# A nanobody against UPF0122 protein KQ78_00740

The target was the UPF0122 protein KQ78_00740 from Candidatus Izimaplasma, or possibly one domain of it. The site lay in its N-terminal part, across helices and an adjoining loop.

Target sequence: MDILEKALGIIELYDLYQALLTDKQKEYFESYYFDNFSITEISENMNVSRNAIHDQLKKTVNKLNDFEEKLNLKRLGKERKNIINKLIDVSKDEEVIGLLTELKKVE

Starting nanobody: QVQLQESGGGLVQAGGSLRLSCAASGSTGFRYVPGWYRQAPGKQREFVAISIAGTQYYAGSVKGRFTISRDNAKNTVYLQMNSLEPEDTAVYYCNVYHDGRDYWGQGTQVTVSA

This is the structural model for those sequences.
């Protein structure tokens, strides 16, 4: 399960930071993680060596981790959602609950 | 926007096999992470299999007996279930993760008789 949690975590970082990646980096990442193509299939489809694809995927994951280390959007977003959920849990005012629900959508 | 249709469930004797299919539809360039879950009567839905980053993961109870696969040309996800046991009786749900969201099919019943 540790390996699965790592893979899901990488996808979450991609969702947060993909706008900061190049189009090429996004295409390799999505082909591998979302389309479930093997490195061999990506190599054939894009006419690029297997080693180059492997290296580019590794660099992209490293860049995503570096973005999170510096910007903390995942960690801070989780902390914010926890606080909002606690507020919703204790509130009895439907208007306040409505506003908190809308605030939770802001990221 | 993402619609999932499971098929292939049914009644099978212990030791038998079934292959579940899940047809996925979405927009052009539809990309997703596929998985299978199941829910026995009176129990919580539990993880069965997921395919992510070229790797397949399985719950311990099905490892070695079940295989998740996909056919990208048909946008179809499969669960091959071998050596079925009565404990595998459940409604099986196809799941895809796409664009930050989970989508679920309506489920297909698998019943394994002793």
């Amino acid at each position: 399960m540790d390996i699965l949690e790592k893979a899901l975590g990488i996808i979450e970082l991609y969702d947060l930071y993909q706008a900061l990646l190049t189009d090429k980096q996004k295409e390799y990442f999505e082909s591998y993680y979302f389309d479930n193509f093997s490195i061999t299939e990506i190599s054939e489809n894009m006419n690029v060596s297997r080693n180059a694809i492997h290296d580019q995927l590794k660099k992209t994951v490293n860049k995503l981790n570096d973005f999170e280390e510096k910007l903390n959007l995942k960690r801070l977003g989780k902390e914010r959602k926890n606080i909002i959920n606690k507020l919703i849990d204790v509130s009895k005012d439907e208007e306040v609950i409505g506003l908190l629900t809308e605030l939770k959508k802001v990221e | 926007q993402v619609q999932l249709q499971e098929s292939g469930g049914g009644l099978v004797q212990a030791g038998g096999s079934l292959r579940l299919s899940c047809a996925a539809s979405g927009s052009t360039g539809f990309r997703y992470v596929p998985g299978w879950y199941r829910q026995a009567p009176g129990k919580q839905r539990e993880f069965v299999a997921i395919s992510i980053a070229g790797t397949q993961y399985y719950a311990g109870s099905v490892k070695g007996r079940f295989t998740i696969s996909r056919d990208n040309a048909k946008n179809t996800v499969y669960l091959q279930m071998n050596s079925l046991e009565p404990e595998d009786t459940a409604v099986y749900y196809c799941n895809v993760y796409h664009d930050g969201r989970d989508y679920w099919g309506q489920g297909t019943q698998v019943t394994v008789s002793a």

All structures and effects on binding were computed, and none was measured. Residues are numbered sequentially along each chain, without an antibody numbering scheme. Each step edited the parent sequence, meaning the best binder up to that point.

## The CDR1 and CDR3 loops

The first step combined Y97S and G100Y in CDR3. The starting binder had no reliable pose, so neither old residue had known contacts. With both edits made, binding was predicted to be poorer, and they were dropped. The pose remained uncertain, and neither edit could be blamed separately.

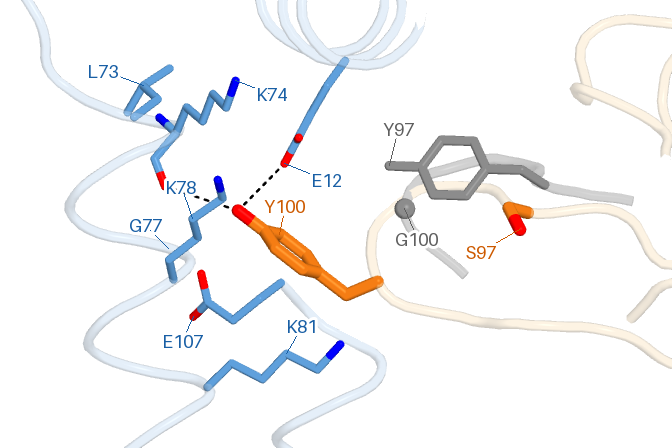
Y97S and G100Y near target Glu12, Lys74 and Lys78, with the old binder overlaid on the new pose, old side chains in gray, new ones in orange and target residues in blue. In every panel, a dashed line is a polar contact in that particular model; some don't hold up in repeat predictions, and the text doesn't count them.

R31P replaced a CDR1 arginine that likewise had no known partners. In this variant, the modelled interaction was weakened, and Arg31 stayed. No dependable pose emerged to explain the loss.

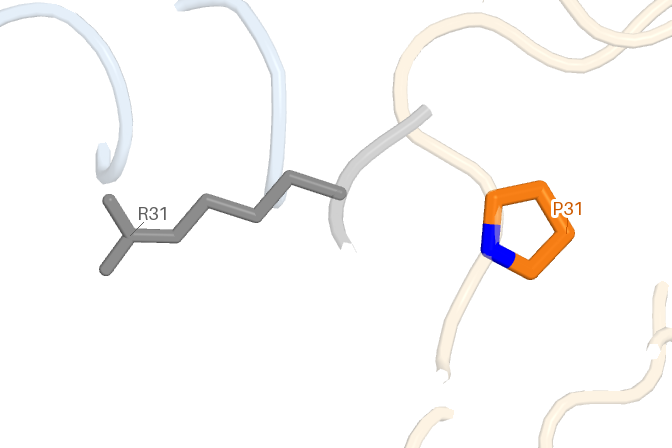
R31P, with the old binder overlaid on the new pose and no target residue near enough to draw.

F30L shrank the neighboring phenylalanine, whose contacts were also unknown. Predicted affinity, set against the parent sequence, came out about even, and the edit was not kept. The binder's placement was still unresolved.

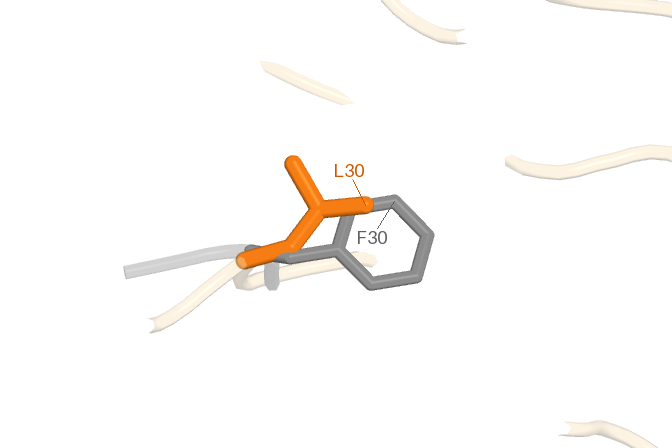
F30L, with no target residue near enough to draw.

The next step paired V33I in CDR1 with Y97R in CDR3, again at positions without established contacts. With these edits, binding was expected to be better, and both entered the parent sequence. A credible pose appeared, with binder Ile33 against target Ile11 and Phe34, and binder Arg97 in a salt bridge with target Asp15. Nonpolar packing and charge pairing may both have helped, but the step did not separate them.

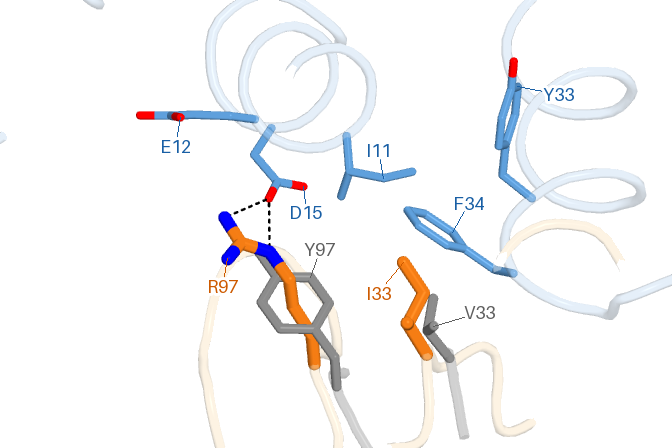
V33I and Y97R with target Ile11, Asp15 and Phe34.

## The target's helices

Y57R replaced a CDR2 tyrosine that rested on target Ile3 and Leu4. The computed interaction was greatly weakened, and the edit was rejected. The model no longer placed the binder reliably, probably because a charged, flexible side chain substituted poorly for a ring on this hydrophobic patch.

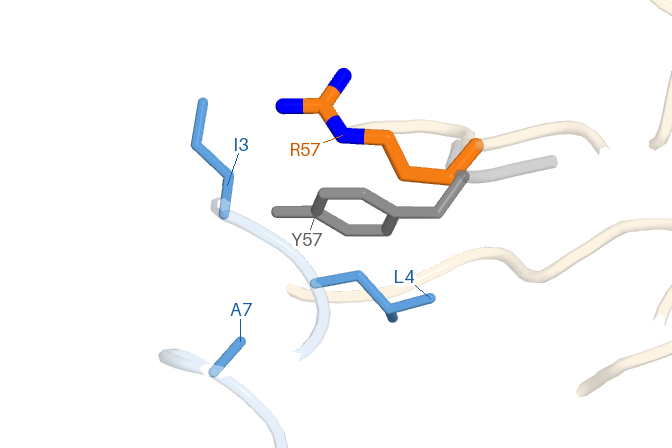
Y57R with target Ile3, Leu4 and Ala7.

H98R changed a CDR3 histidine that had no lasting contact with the target. The variant's predicted affinity came out ahead, and it became the parent sequence. Binder Arg98 formed a salt bridge with target Glu30 and lay against target Phe34, a pairing that likely suited arginine's long chain and charged tip. Binder Arg31 traded its own bridge to Glu30 for a hydrogen bond to target Ser31. Binder Arg97 lost target Asp15, and binder Asp99 moved near that like charge.

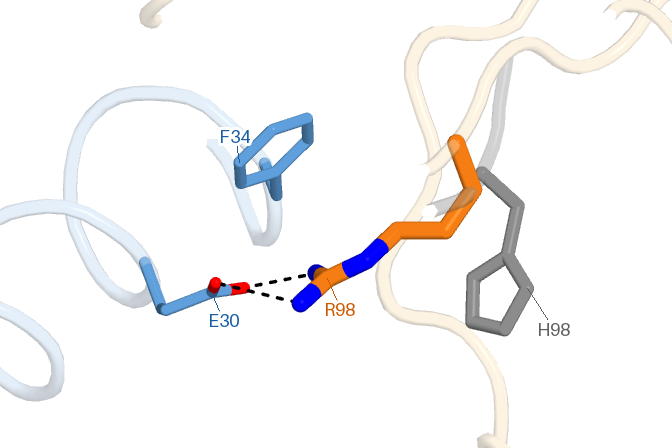
H98R with target Glu30 and Phe34.

## CDR2 and the target's helix-to-loop junction

A53G removed a methyl group from CDR2. The alanine had touched target Tyr32 and Tyr33, and its backbone had hydrogen-bonded to target Tyr33 and Asn36. With this edit, binding was predicted to improve, and it was carried forward. The backbone of binder Gly53 bonded to target Tyr32. Binder Tyr57 reached target Ala7, and framework Arg70 engaged target Asp35 and Asn36, although binder Gly54 lost a bond to Asn36. Removing the side chain may have let the loop settle closer.

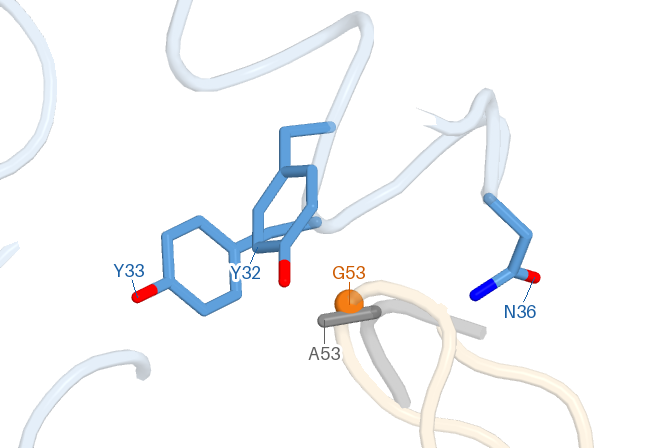
A53G with target Tyr32, Tyr33 and Asn36.

G54Q added a side chain where glycine had only grazed target Tyr32 and Asn36. In this variant, the modelled interaction was strengthened, and it became the parent sequence. Binder Gln54 lay against target Tyr32 and Ser38 and hydrogen-bonded to the backbone of target Asn36 and Phe37. Its amide seemed well suited to the loop's exposed peptide groups. Binder Arg31 also regained its salt bridge with target Glu30.

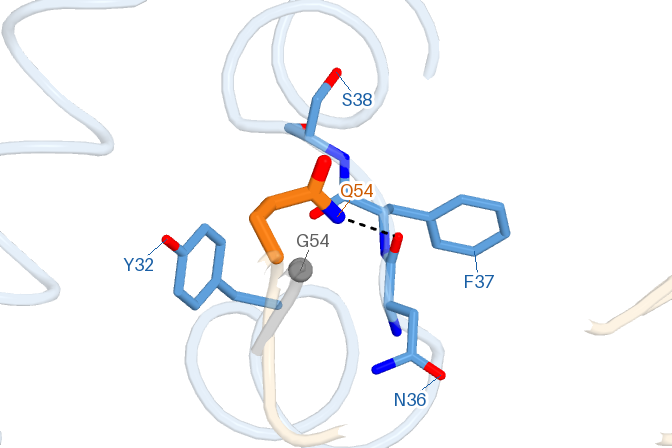
G54Q with target Tyr32, Asn36, Phe37 and Ser38.

G53V replaced the glycine, whose backbone by then bonded to target Tyr33 and Asn36. Predicted affinity fell far behind that of the parent sequence, and the edit was dropped. The valine touched target Tyr32 and Tyr33 and kept the Asn36 bond, but lost the backbone pairing with Tyr33. Binder Phe47 and Tyr57 also came away from target Leu4 and Ala7, respectively, suggesting that the bulk displaced the binder.

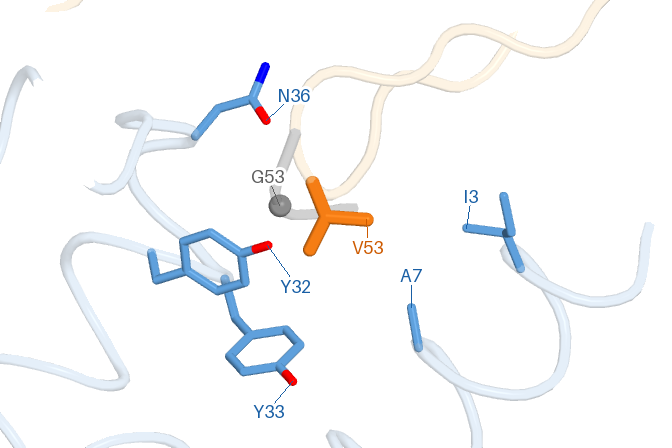
G53V with target Tyr32, Tyr33 and Asn36.

G53Q put a longer, polar residue in place of the same backbone-bonded glycine. With this edit, binding was expected to be much poorer, so Gly53 stayed. The glutamine touched both target tyrosines but made neither backbone bond, and binder Gln54 lost its bond to target Phe37. Alanine, valine and glutamine had all trailed glycine, which pointed to a lack of room.

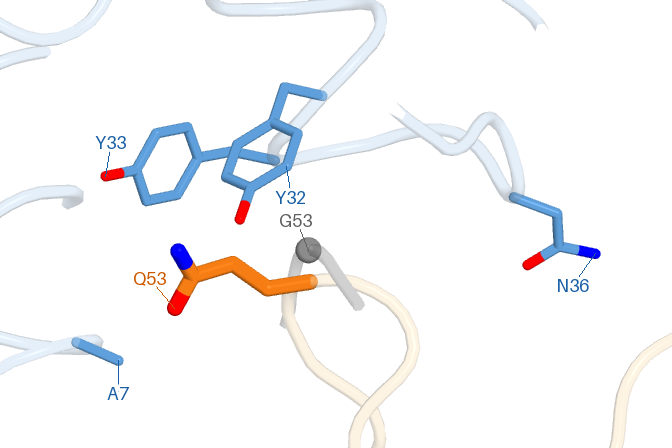
G53Q with target Tyr32, Tyr33 and Asn36.

## Around target Ile11 and Phe34

I33E introduced an acid where the binder's isoleucine had sat against target Ile11 and Phe34. The computed interaction was sharply weakened, and the edit was discarded. The glutamate kept only Ile11, while binder Arg31 lost its links to target Glu27 and Ser31. Placing a charge on this nonpolar surface was probably costly.

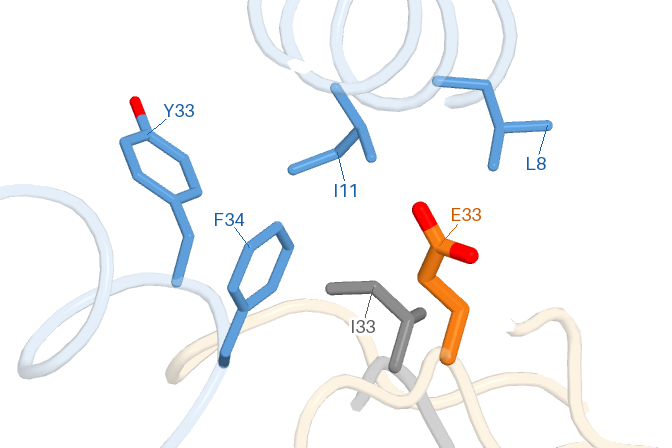
I33E with target Ile11 and Phe34.

R98Y replaced the arginine that paired with target Glu30 and leaned on target Phe34. Predicted affinity came out far behind, and Arg98 was retained. The tyrosine found no stable partner. Binder Arg97 recovered its salt bridge with target Asp15, but this apparently could not make up for the loss.

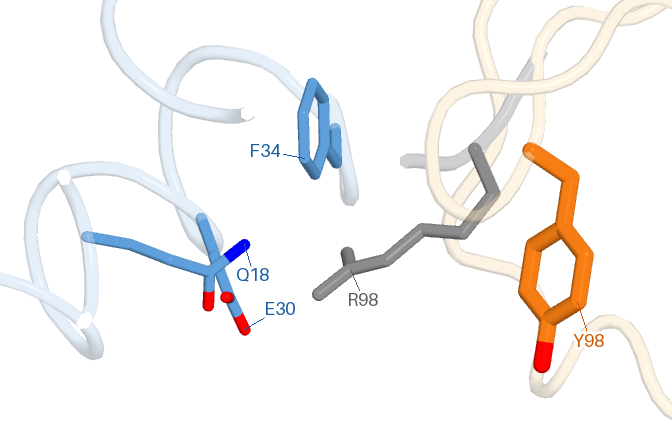
R98Y with target Gln18, Glu30 and Phe34.

R97A shortened an arginine that only brushed target Phe34 in the parent sequence. With this edit, binding was predicted to be poorer, and it was not kept. The alanine made no lasting contact, and binder Gln54 lost its bond to target Phe37. Direct contacts explained little here, though the arginine may have supplied useful positive charge near an acidic surface.

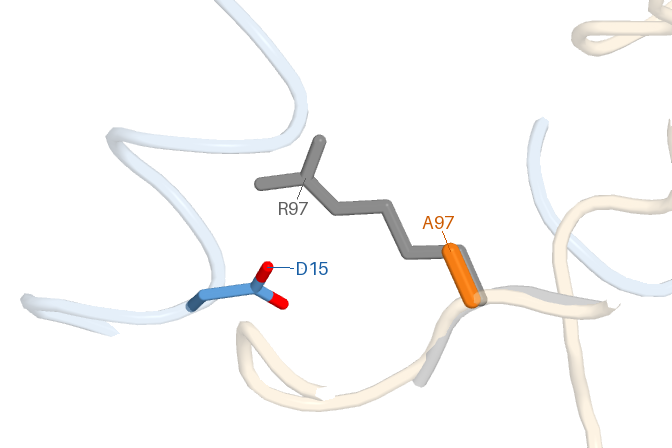
R97A with target Asp15.

I33M offered another nonpolar residue in place of the isoleucine on target Ile11 and Phe34. In this variant, the modelled interaction was greatly weakened, and Ile33 stayed. The methionine touched target Leu8 and Ile11 but missed Phe34, and binder Arg31 again lost target Glu27 and Ser31. Since glutamate had also missed Phe34, isoleucine's branched shape seemed to matter along with its hydrophobicity.

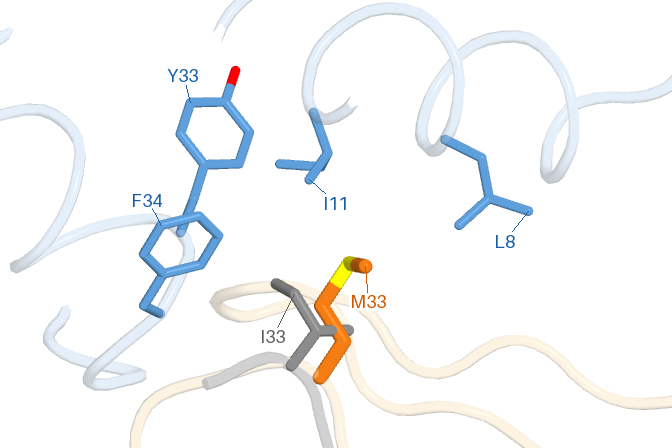
I33M with target Leu8, Ile11 and Phe34.

R98H restored the original histidine in place of the arginine contacting target Glu30 and Phe34. Predicted affinity came out far below that of the parent sequence, and the reversal was rejected. Like tyrosine, histidine held neither partner, and binder Gly53 and Gln54 lost bonds to the target's loop. The position appeared to need both reach and positive charge.

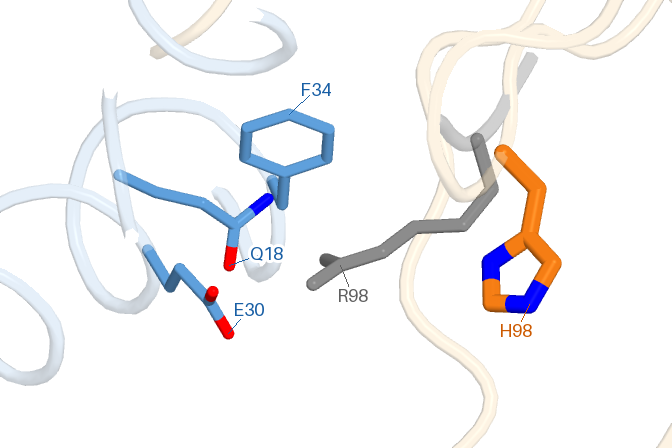
R98H with target Gln18, Glu30 and Phe34.

## The polar edges of the site

S51P replaced a CDR2 serine that hydrogen-bonded to target Asn36. With this edit, binding was expected to be poorer, and the serine was kept. The proline's backbone still bonded to Asn36, but binder Arg31 and Arg70 lost packing on target Asp35, and Arg70 also on Asn36. The rigid ring may have disturbed the local fit.

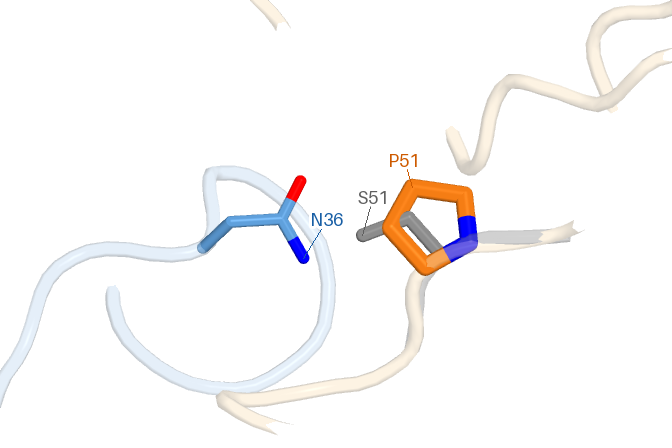
S51P with target Asn36.

Q54H changed the glutamine that touched target Tyr32 and Ser38 and bonded to the backbone of target Asn36 and Phe37. The computed interaction was weakened, and the edit was dropped. Histidine kept most of these contacts, but lay against Phe37 without bonding to it. The flexible amide probably matched the loop's backbone better than the ring did.

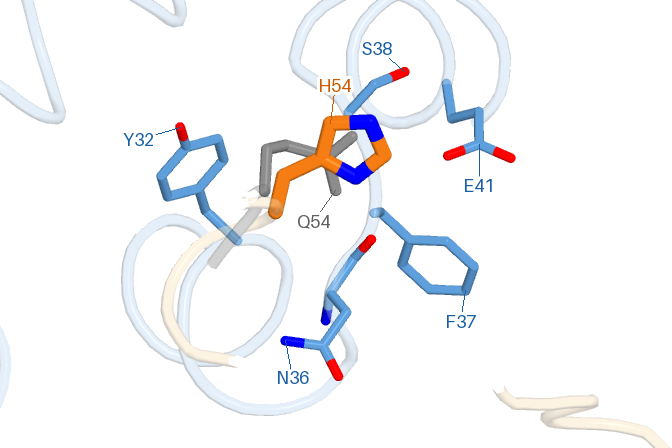
Q54H with target Tyr32, Asn36, Phe37 and Ser38.

D99R reversed the charge of a CDR3 aspartate that hydrogen-bonded to target Gln18 while sitting near the like-charged target Asp15. Predicted affinity came out far behind, and Asp99 stayed. The arginine only grazed Asp15, with no salt bridge and no bond to Gln18. Binder Arg31, Gln54 and Arg70 also lost contacts. The aspartate's hydrogen bond, or its effect on loop shape, may have outweighed the repulsion.

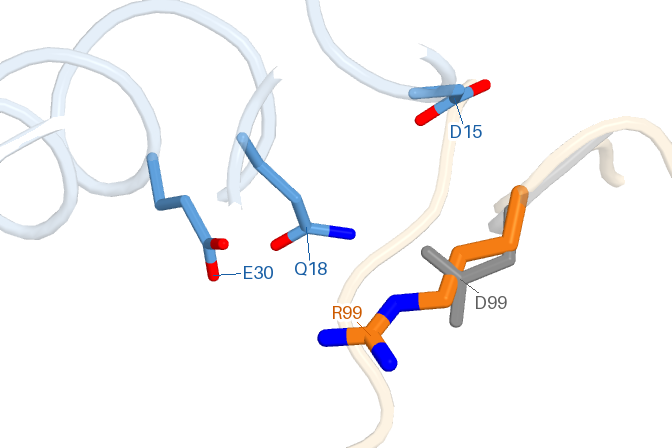
D99R with target Asp15, Gln18 and Glu30.

## The resulting interface

The best design carried V33I, A53G, G54Q, Y97R and H98R. It had a confidently modelled interface and was predicted to bind far better than the starting nanobody.

Final sequence: QVQLQESGGGLVQAGGSLRLSCAASGSTGFRYIPGWYRQAPGKQREFVAISIGQTQYYAGSVKGRFTISRDNAKNTVYLQMNSLEPEDTAVYYCNVRRDGRDYWGQGTQVTVSA

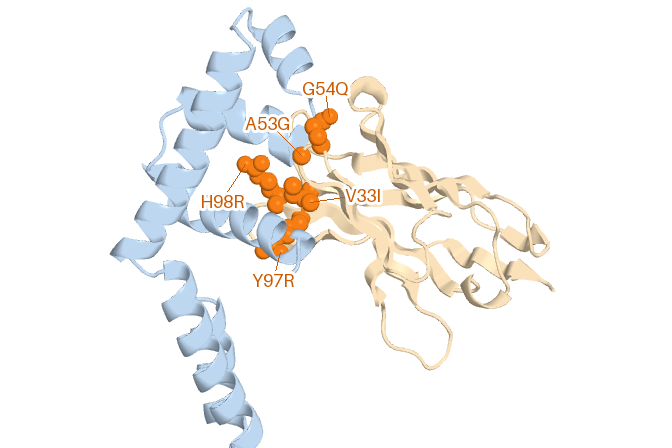
The final complex, with the target in pale blue, the binder in pale orange and side chains that differ from the start as orange spheres.

The predictions favored nonpolar cover for the target's N-terminal helix. Binder Tyr57 lay over target Ile3, Leu4 and Ala7, supported by binder Phe47, Ile50 and Ile52, which were never varied. Branched binder Ile33 spanned target Ile11 and Phe34. Charged replacements at binder positions 33 and 57 fared badly, as did methionine at 33.

At the target's helix-to-loop junction, the models preferred glycine at binder position 53, glutamine at 54 and serine at 51, allowing close hydrogen bonding with target Tyr33, Asn36 and Phe37. Framework Arg70 and Asn72 added bonds to the target's backbone. Bulk at 53, histidine at 54 and proline at 51 were disfavored.

On the acidic side, the predictions favored binder Arg98 against target Glu30 and Phe34, with binder Arg31 bridging to target Glu27, Glu30 and Asp35 and binder Arg97 retained nearby. Rings at binder position 98 were poor substitutes. Extra positive charge did not help everywhere, since binder position 99 did better with an aspartate bonded to target Gln18 than with an arginine.